Nanobody design against an OmpR/PhoB-type domain

A tyrosine, with an arginine one helical turn away, marked one end of the site on this bacterial OmpR/PhoB-type domain-containing protein. From there the surface ran across aliphatic side chains to a proline-bearing loop and a patch of leucines beside a histidine. The binder was a 114-residue nanobody, numbered sequentially along its chain rather than by an antibody scheme. All structures and binding effects described here came from calculation, not experiment.

Target sequence: MSLSRKQYDLIRILALHPSKVISHQQLLQEVWGQGYVQETQYLCVYVRQLRQKLEKDPASPRHLLTEPGVGYRLQSR

Starting nanobody: DVQLQESGGGLVQAGGSLRLSCAASGSIDSMLLVGWWRQAPGKEREFVARILDGTSTYLADSVKGRFTISIDSAENTLALQMNRLKPEDTAVYYCFALNSGFYWGQGTQVTVSS

Predicted starting complex, target first:
């Protein structure tokens, strides 16, 4: 599997804390740095790219889940 | 792509120990994430322990100090050593891997009697 550096960094942070919701701000800060904490549209694009590579059905993810208005988490449904 | 098979489950008395193993079709050392989740009857799957990038270990608070997670590179297996088992540890234990996708084993039953 070939993940870009940002894709890898993003999924790695979610995998550090399985089952826990990681906020948009924390993900942006951890992956892109402090100057990017407002760039939630970047995050949305990267999460979509990760789903396309990792989920069986990217339109109906079972593991890389959105918590609306809050962030994302690595789980199993 | 990746196939996972758990073994080592069974019935044990409270205070006892069990060692679970997970055999993988790919190199466990090269996976981004390997770990264990468990599911008790009527409950959601619960995170137990994981190894990230083959080196960074993390265990759920409920099992810290009692469980140890490790990789046996020679056997290409992921292990979960479970000590001082309690009835609330009763569950189906699933091996989990993240690599080119999300992969799960079929699960192995652990039953802890009081």
């Amino acid at each position: 599997m070939s993940l870009s550096r940002k894709q890898y960094d993003l999924i790695r942070i979610l995998a550090l804390h399985p089952s826990k919701v990681i906020s948009h701000q924390q993900l942006l800060q951890e992956v892109w740095g402090q100057g990017y904490v407002q760039e939630t549209q970047y995050l949305c694009v990267y999460v979509r790219q990760l789903r396309q590579k990792l989920e069986k059905d990217p339109a109906s993810p079972r593991h890389l889940l959105t918590e609306p208005g809050v962030g994302y988490r690595l789980q199993s449904r | 792509d990746v196939q996972l098979q758990e073994s080592g489950g069974g019935l044990v008395q409270a205070g006892g120990s069990l060692r679970l193993s997970c055999a993988a079709s790919g190199s466990i050392d090269s996976m981004l994430l390997v770990g264990w989740w468990r599911q008790a009857p009527g409950k959601e799957r619960e995170f137990v322990a994981r190894i990230l990038d083959g080196t960074s270990t993390y265990l759920a608070d409920s099992v810290k100090g009692r469980f140890t997670i490790s990789i046996d590179s020679a056997e290409n297996t992921l292990a979960l050593q479970m000590n001082r088992l309690k009835p609330e540890d009763t569950a189906v234990y699933y091996c989990f891997a993240l690599n080119s996708g999300f992969y799960w084993g079929q699960g192995t039953q652990v039953t802890v009697s009081s």

In the starting model, the binder's CDR1 lay against target Tyr8, Ile11 and Ala15. CDR2 met target Tyr8, Arg12, Ala15, Leu16 and Pro18, while CDR3 reached Met1, Ile11, Leu54, Glu55, His63 and Leu74. The binder's framework also took part, with Trp37 and Phe47 on target Pro18 and Trp104 on target His63 and Ser76. Each step mutated the incumbent, the best nanobody up to that point, and was judged against it.

The first step, S100N + F102W, sent computed binding sharply down. In CDR3, Ser100 had rested on target Met1, and Phe102 on target Leu54, Glu55, His63 and Leu74. Tryptophan may have been too bulky for that patch, but the variant had no reliable pose in which to check. The starting design remained the incumbent.

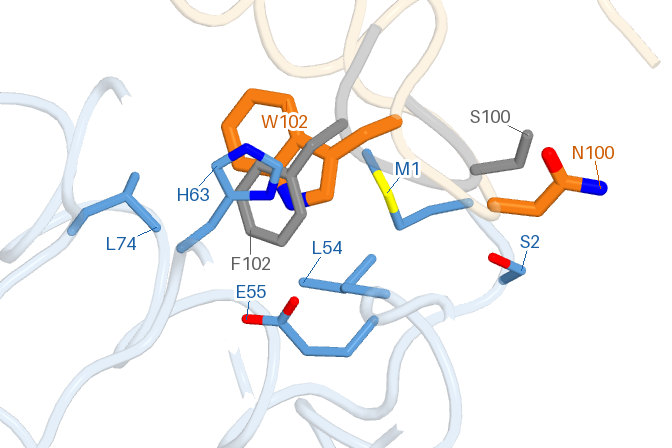
F102W and S100N near target Met1, Leu54, Glu55, His63 and Leu74, with old side chains gray, new ones orange and target residues blue. Throughout, dashed lines are the polar contacts of just the one model drawn; the text follows the consensus of the predictions, so the two can differ.

L52I + S100R came out far behind in the prediction and was dropped. The binder's Leu52, in CDR2, had packed against target Arg12 and Leu16. Isoleucine branches closer to the backbone, and arginine put a long, charged chain where serine had met target Met1. With no trustworthy complex, either could have been responsible.

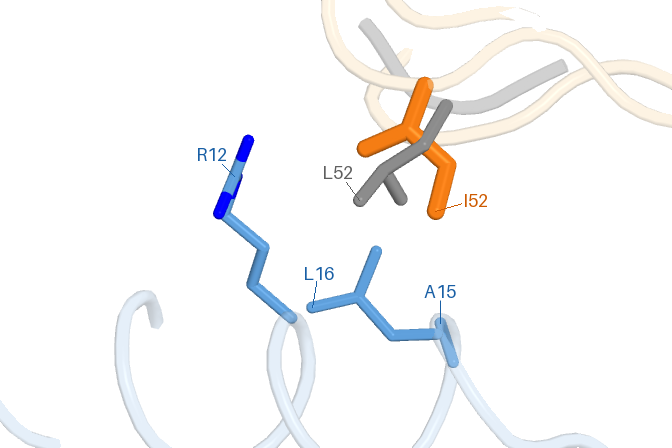
L52I beside target Arg12, Ala15 and Leu16.

L33N + F102L was predicted to impair binding severely, and the incumbent stood. Asparagine made the CDR1 contact with target Ala15 polar, while leucine removed the aromatic ring from target Leu54, His63 and Leu74. Both plausibly weakened nonpolar packing, though the new placement was uncertain.

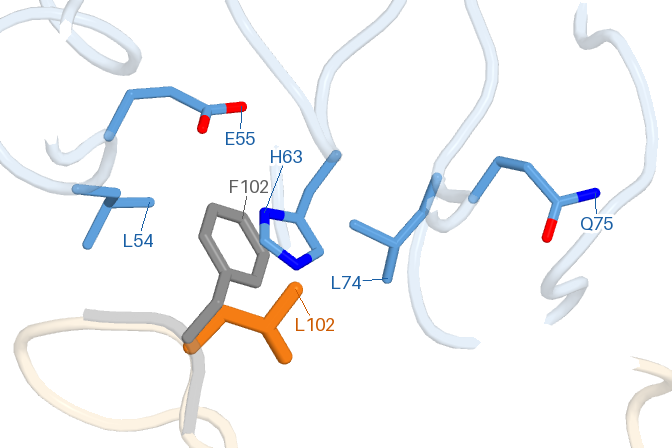
F102L, laid onto the earlier design's pose, near target Leu54, His63 and Leu74.

With L32F + S100T, computed binding went up. The binder's Leu32 had covered target Tyr8 and Ile11, and Phe32 extended that footprint to Met1, Arg12 and Ala15. Thr100 only grazed target Met1, Lys53 and Leu54, while the binder's Leu98 picked up Met1. The broad ring lying along the helix seemed the likelier source of the gain, although neither mutation was tested alone. Both entered the incumbent.

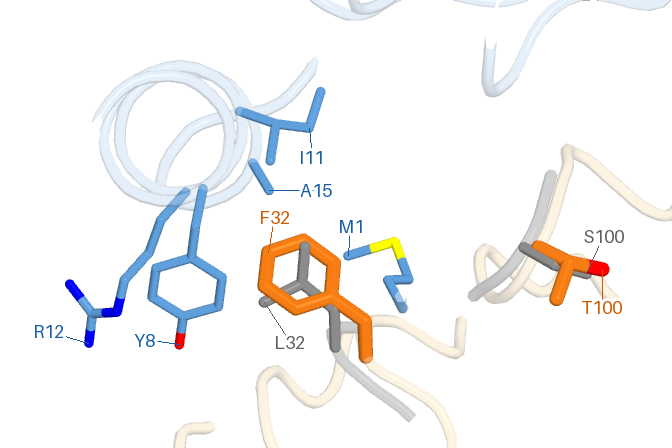
L32F and S100T with target Met1, Tyr8, Ile11, Arg12 and Ala15.

T100Y + F102Q fell well behind in the prediction and was discarded. The binder's Phe102, by now also touching target Leu64, gave way to a polar amide that probably suited the leucines poorly. Tyrosine added bulk where Thr100 had made only light contact. No dependable pose emerged.

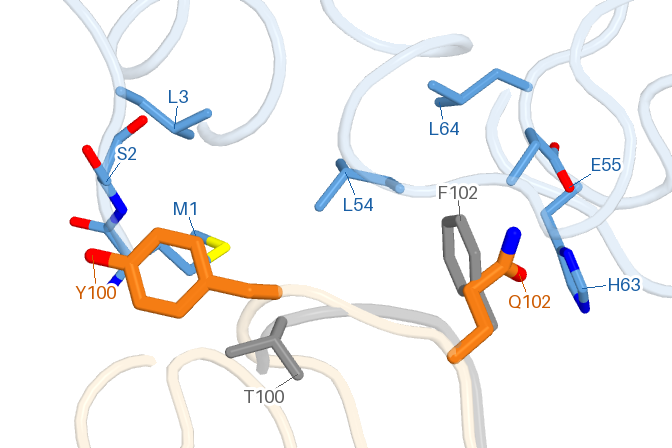
F102Q and T100Y, overlaid on the earlier pose, near target Met1, Leu54, His63 and Leu64.

Computed binding dropped steeply with L98I + T100R, leaving the incumbent in place. Leu98, in CDR3, had packed on target Met1, Ile11 and Leu54, and isoleucine changed its shape while keeping it nonpolar. Arginine at 100 may have been crowded, or repelled by target Lys53, but the model was too uncertain to say.

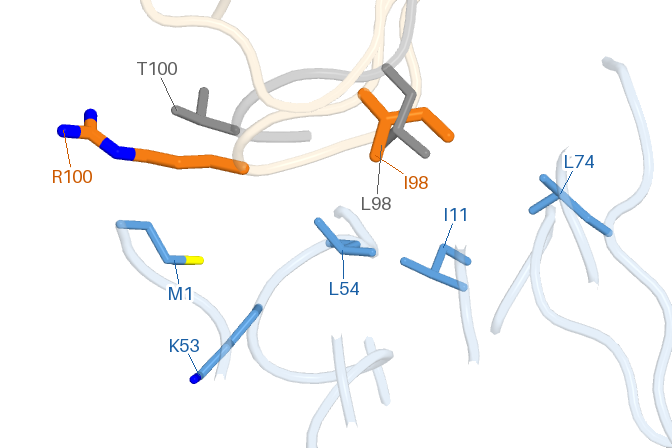
L98I and T100R among target Met1, Ile11, Lys53, Leu54 and Leu74.

F32K + T100R was predicted to weaken binding greatly and was not kept. Lysine replaced the ring spanning target Tyr8, Ile11 and Ala15, so the pair introduced positive charge near both target Arg12 and Lys53. Lost packing and repulsion were reasonable suspects, without a credible pose to confirm them.

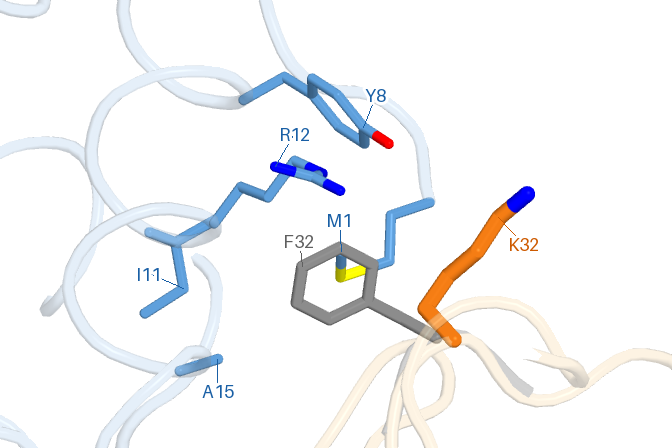
F32K, placed on the earlier pose, against target Tyr8, Ile11, Arg12 and Ala15.

R50W + D53I also came out far behind the incumbent in the prediction. In CDR2, Arg50 had hydrogen-bonded to the backbone of target Ala15 and Leu16, while Asp53 had a hydrogen bond to target Tyr8 and a salt bridge with Arg12. The hydrophobic replacements could hardly reproduce that network, which may be why no clear binding mode was found.

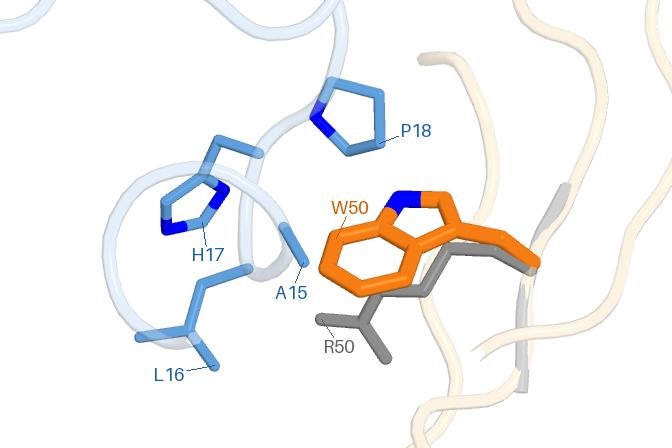
R50W, superimposed on the earlier pose, beside target Ala15, Leu16, His17 and Pro18.

D53E + L98I was predicted to improve binding and became the incumbent. The binder's Glu53 kept the bonds to target Tyr8 and Arg12, and its longer chain also packed against Arg12. Ile98 traded target Met1, Ile11 and Leu54 for Leu74, and the binder's Phe96 gained contact with target His63. The credit could not be divided, but isoleucine was evidently acceptable here, which cast suspicion on arginine in the earlier L98I + T100R.

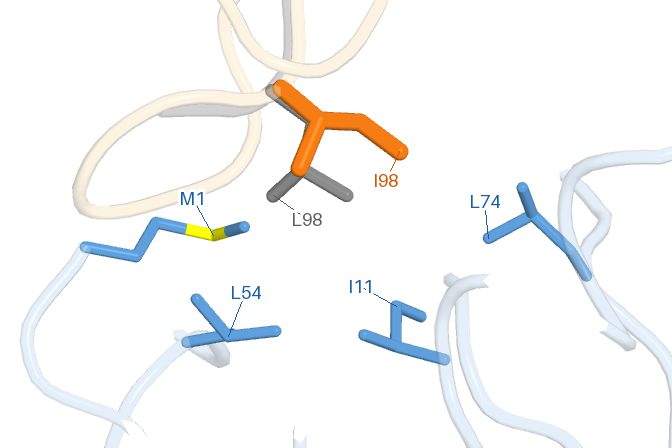
L98I with target Met1, Ile11, Leu54 and Leu74.

Y58F + F102Y drove computed binding far down, and neither was retained. One mutation removed a hydroxyl from the CDR2 ring on target His17 and Pro18, and the other added one to the ring among target Leu54, Leu64 and Leu74. Burying a hydroxyl there might be costly, but the unresolved pose left so large a loss unexplained.

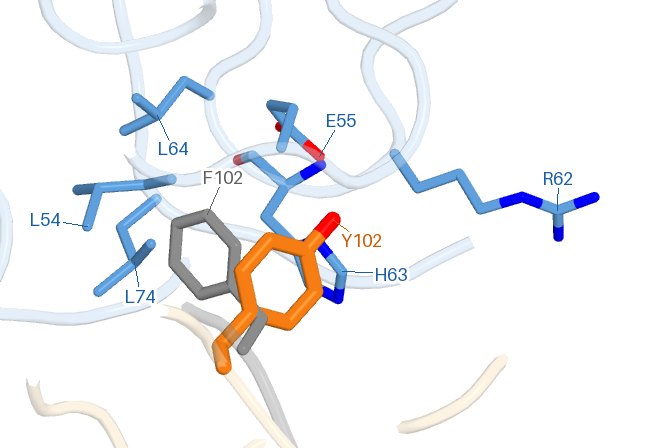
F102Y, laid onto the earlier pose, near target Leu54, His63, Leu64 and Leu74.

The prediction put F32L + F102R a long way behind, so the incumbent held. Returning to Leu32 gave up the broader ring on the target's Tyr8 helix, and Arg102 brought charge to the target's leucine patch. The complex could not be placed reliably. Since leucine had been tolerated in the starting design, arginine seemed the greater problem.

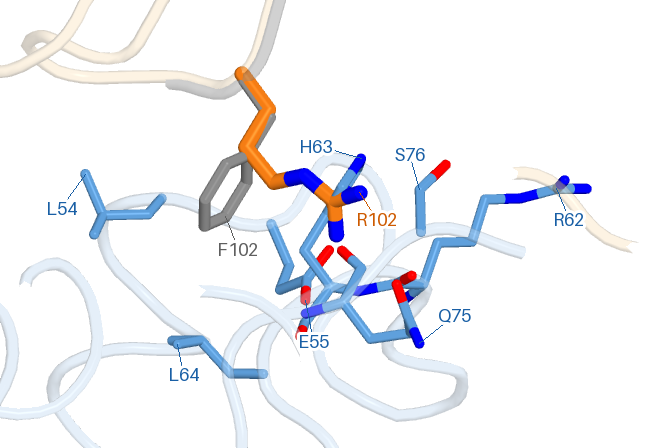
F102R, overlaid on the earlier pose, near target Leu54, Glu55, His63 and Leu64.

For R50K + N99D, computed binding went down, and the pair was set aside. The binder's Lys50 preserved hydrogen bonding to the backbone of target Ala15 and Leu16 but lost arginine's packing on Leu16 and Pro18. Asp99, like the CDR3 asparagine before it, merely brushed target Met1 and Leu54. Elsewhere, the binder's Leu33 lost target Ala15, Trp37 lost target Gln75, and Tyr58 shifted from target His17 to Leu16. This suggested that arginine's flat guanidinium offered packing as well as hydrogen bonds, though the new charge at 99 may also have mattered.

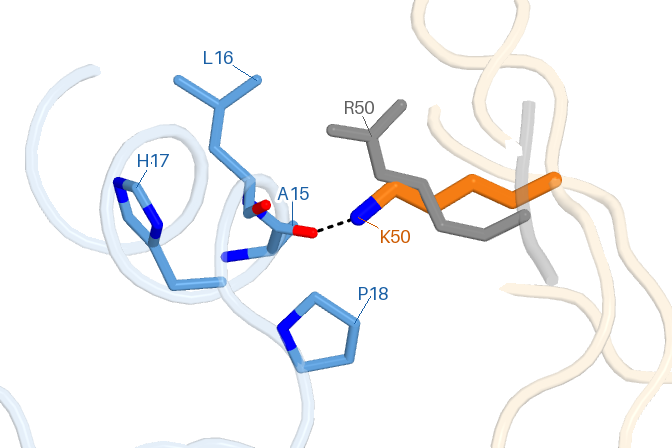
R50K beside target Ala15, Leu16, His17 and Pro18.

F32Y + E53Q was predicted to impair binding heavily and went no further. Tyrosine added a hydroxyl to the ring near target Ile11 and Ala15, while glutamine removed the charge needed for the salt bridge with target Arg12. The missing charge was a plausible cause, but no firm pose separated the effects.

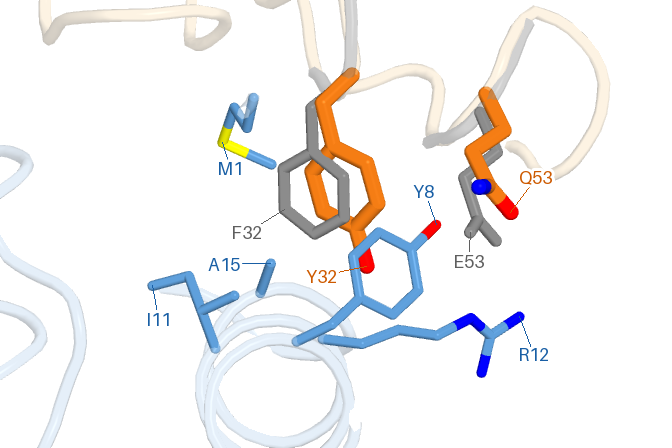
F32Y and E53Q, placed on the earlier pose, with target Tyr8, Ile11, Arg12 and Ala15.

D29L + Y58R came out ahead in the prediction, and both were carried forward. Position 29, in CDR1, made no persistent target contact with either side chain. The binder's Tyr58 had packed on target His17 and Pro18, whereas Arg58 only skimmed these and Leu16. The contacts did not explain the gain.

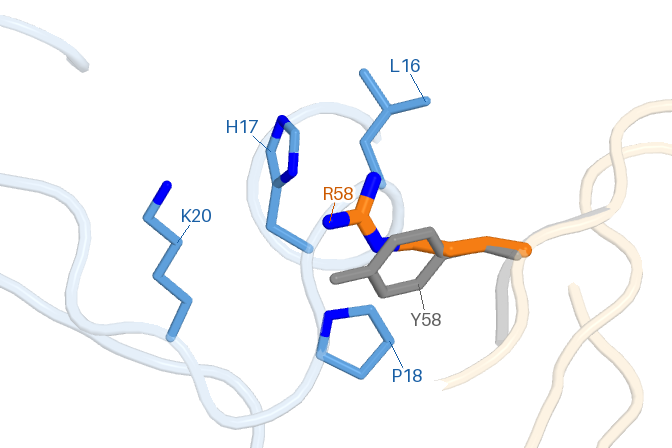
Y58R near target Leu16, His17, Pro18 and Lys20.

Computed binding fell sharply with L52I + F102V, which was rejected. The binder's Leu52 had been resting on target Leu16, and valine was probably too short to span target Leu54, His63, Leu64 and Leu74 as Phe102 had. There was no convincing pose, and each position had already figured in a large loss.

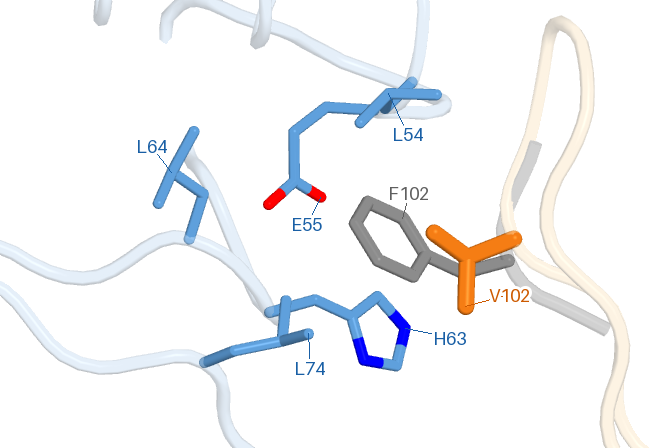
F102V among target Leu54, Glu55, His63, Leu64 and Leu74.

R50Y + R58M landed far behind in the prediction, and the incumbent stayed. The binder's Tyr50 packed on target Pro18 but gave up the hydrogen bonds to the Ala15 and Leu16 backbone. Met58 settled against target Leu16 and Pro18. The binder's Leu33 lost target Ala15, and Glu53 moved its packing from target Arg12 to Tyr8. The new nonpolar contacts apparently could not make up for what was lost.

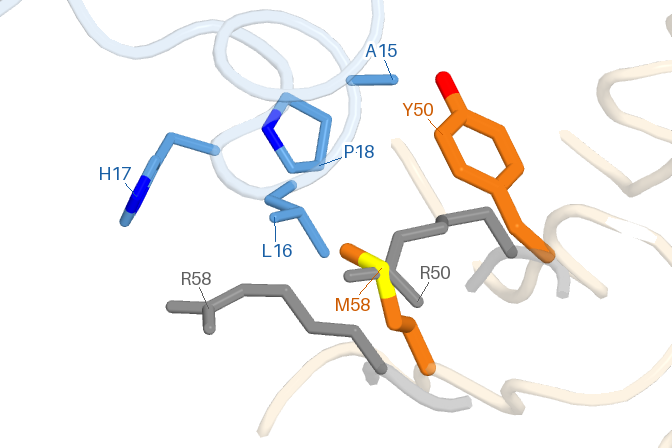
R50Y and R58M with target Ala15, Leu16, His17 and Pro18.

R50L + F102N was predicted to impair binding badly and was not adopted. Leucine's side chain could not hydrogen-bond to the backbone of target Ala15 and Leu16, and asparagine was small and polar for the patch around target Leu54. Either mismatch might account for the lack of a settled pose.

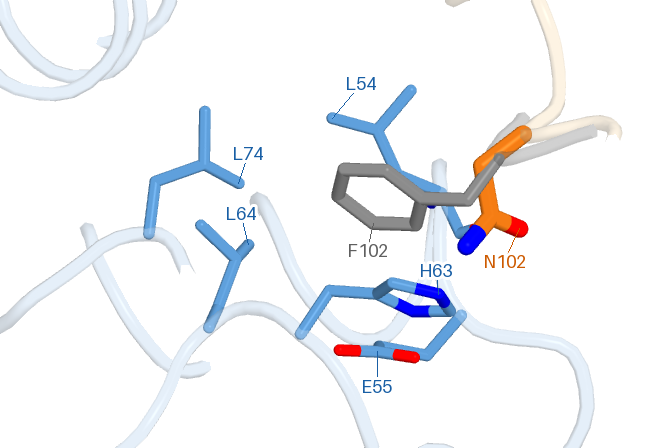
F102N, superimposed on the earlier pose, near target Leu54, His63, Leu64 and Leu74.

E53Y + G101N took computed binding steeply down, leaving the incumbent unchanged. Tyrosine removed the carboxylate that had engaged target Tyr8 and Arg12. Asparagine added a side chain at Gly101, in light contact with target Leu54, and may have restricted the CDR3 backbone. The variant's placement was too doubtful to test either idea.

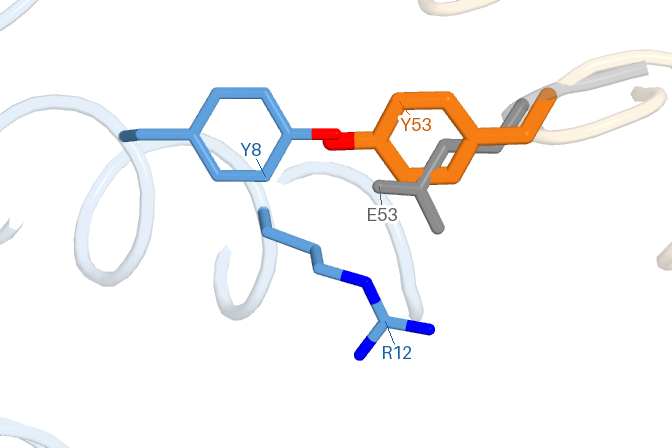
E53Y, laid onto the earlier pose, beside target Tyr8 and Arg12.

L52F + I98Y came out far behind in the prediction and was discarded. Aromatic rings replaced the aliphatic side chains on target Leu16 and Leu74, respectively. Crowding was a possible cause, though no reliable complex showed it.

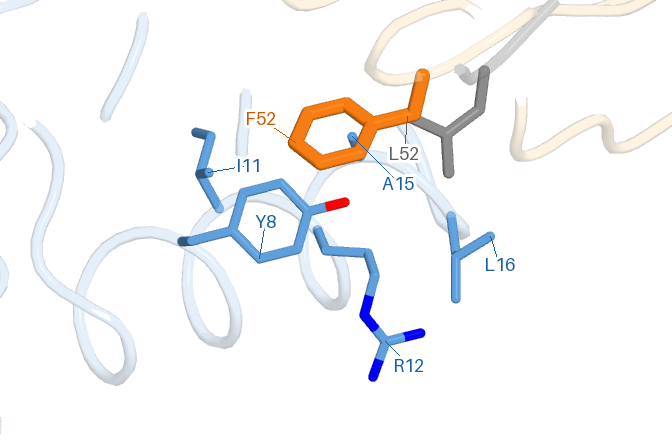
L52F near target Tyr8, Ile11, Arg12, Ala15 and Leu16.

The best design overall therefore carried D29L + L32F + D53E + Y58R + L98I + S100T. Its computed binding was far above that of the starting nanobody, and its interface was modelled with confidence.

Final nanobody: DVQLQESGGGLVQAGGSLRLSCAASGSILSMFLVGWWRQAPGKEREFVARILEGTSTRLADSVKGRFTISIDSAENTLALQMNRLKPEDTAVYYCFAINTGFYWGQGTQVTVSS

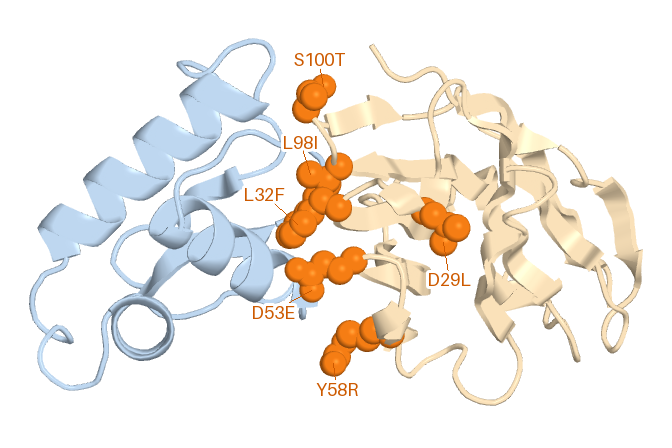
The whole final complex, with the target pale blue, the binder pale orange and side chains that differ from the start shown as orange spheres.

The predictions favored phenylalanine at binder position 102, against target Leu54, Glu55, His63, Leu64 and Leu74, and another at 32, across target Met1, Tyr8, Ile11, Arg12 and Ala15. They favored arginine at 50 for the backbone of target Ala15 and Leu16, and an acid at 53, glutamate in the best design, for target Tyr8 and Arg12. Aliphatic residues filled in between, with the binder's Leu33 on target Ala15, Leu52 on Leu16 and Ile98 on Leu74. The framework contacts, including Trp37 and Phe47 on target Pro18 and Trp104 on target His63, persisted but were never tested by mutation.

The changes to avoid, by the same predictions, were replacing the binder's Phe102 or Arg50, removing the charge at 53, putting lysine or tyrosine at 32, reshaping Leu52, and going larger than serine or threonine at 100. Because mutations always came in pairs, these preferences were inferences, best supported at 50, 53, 100 and 102, where the pattern recurred with different partners.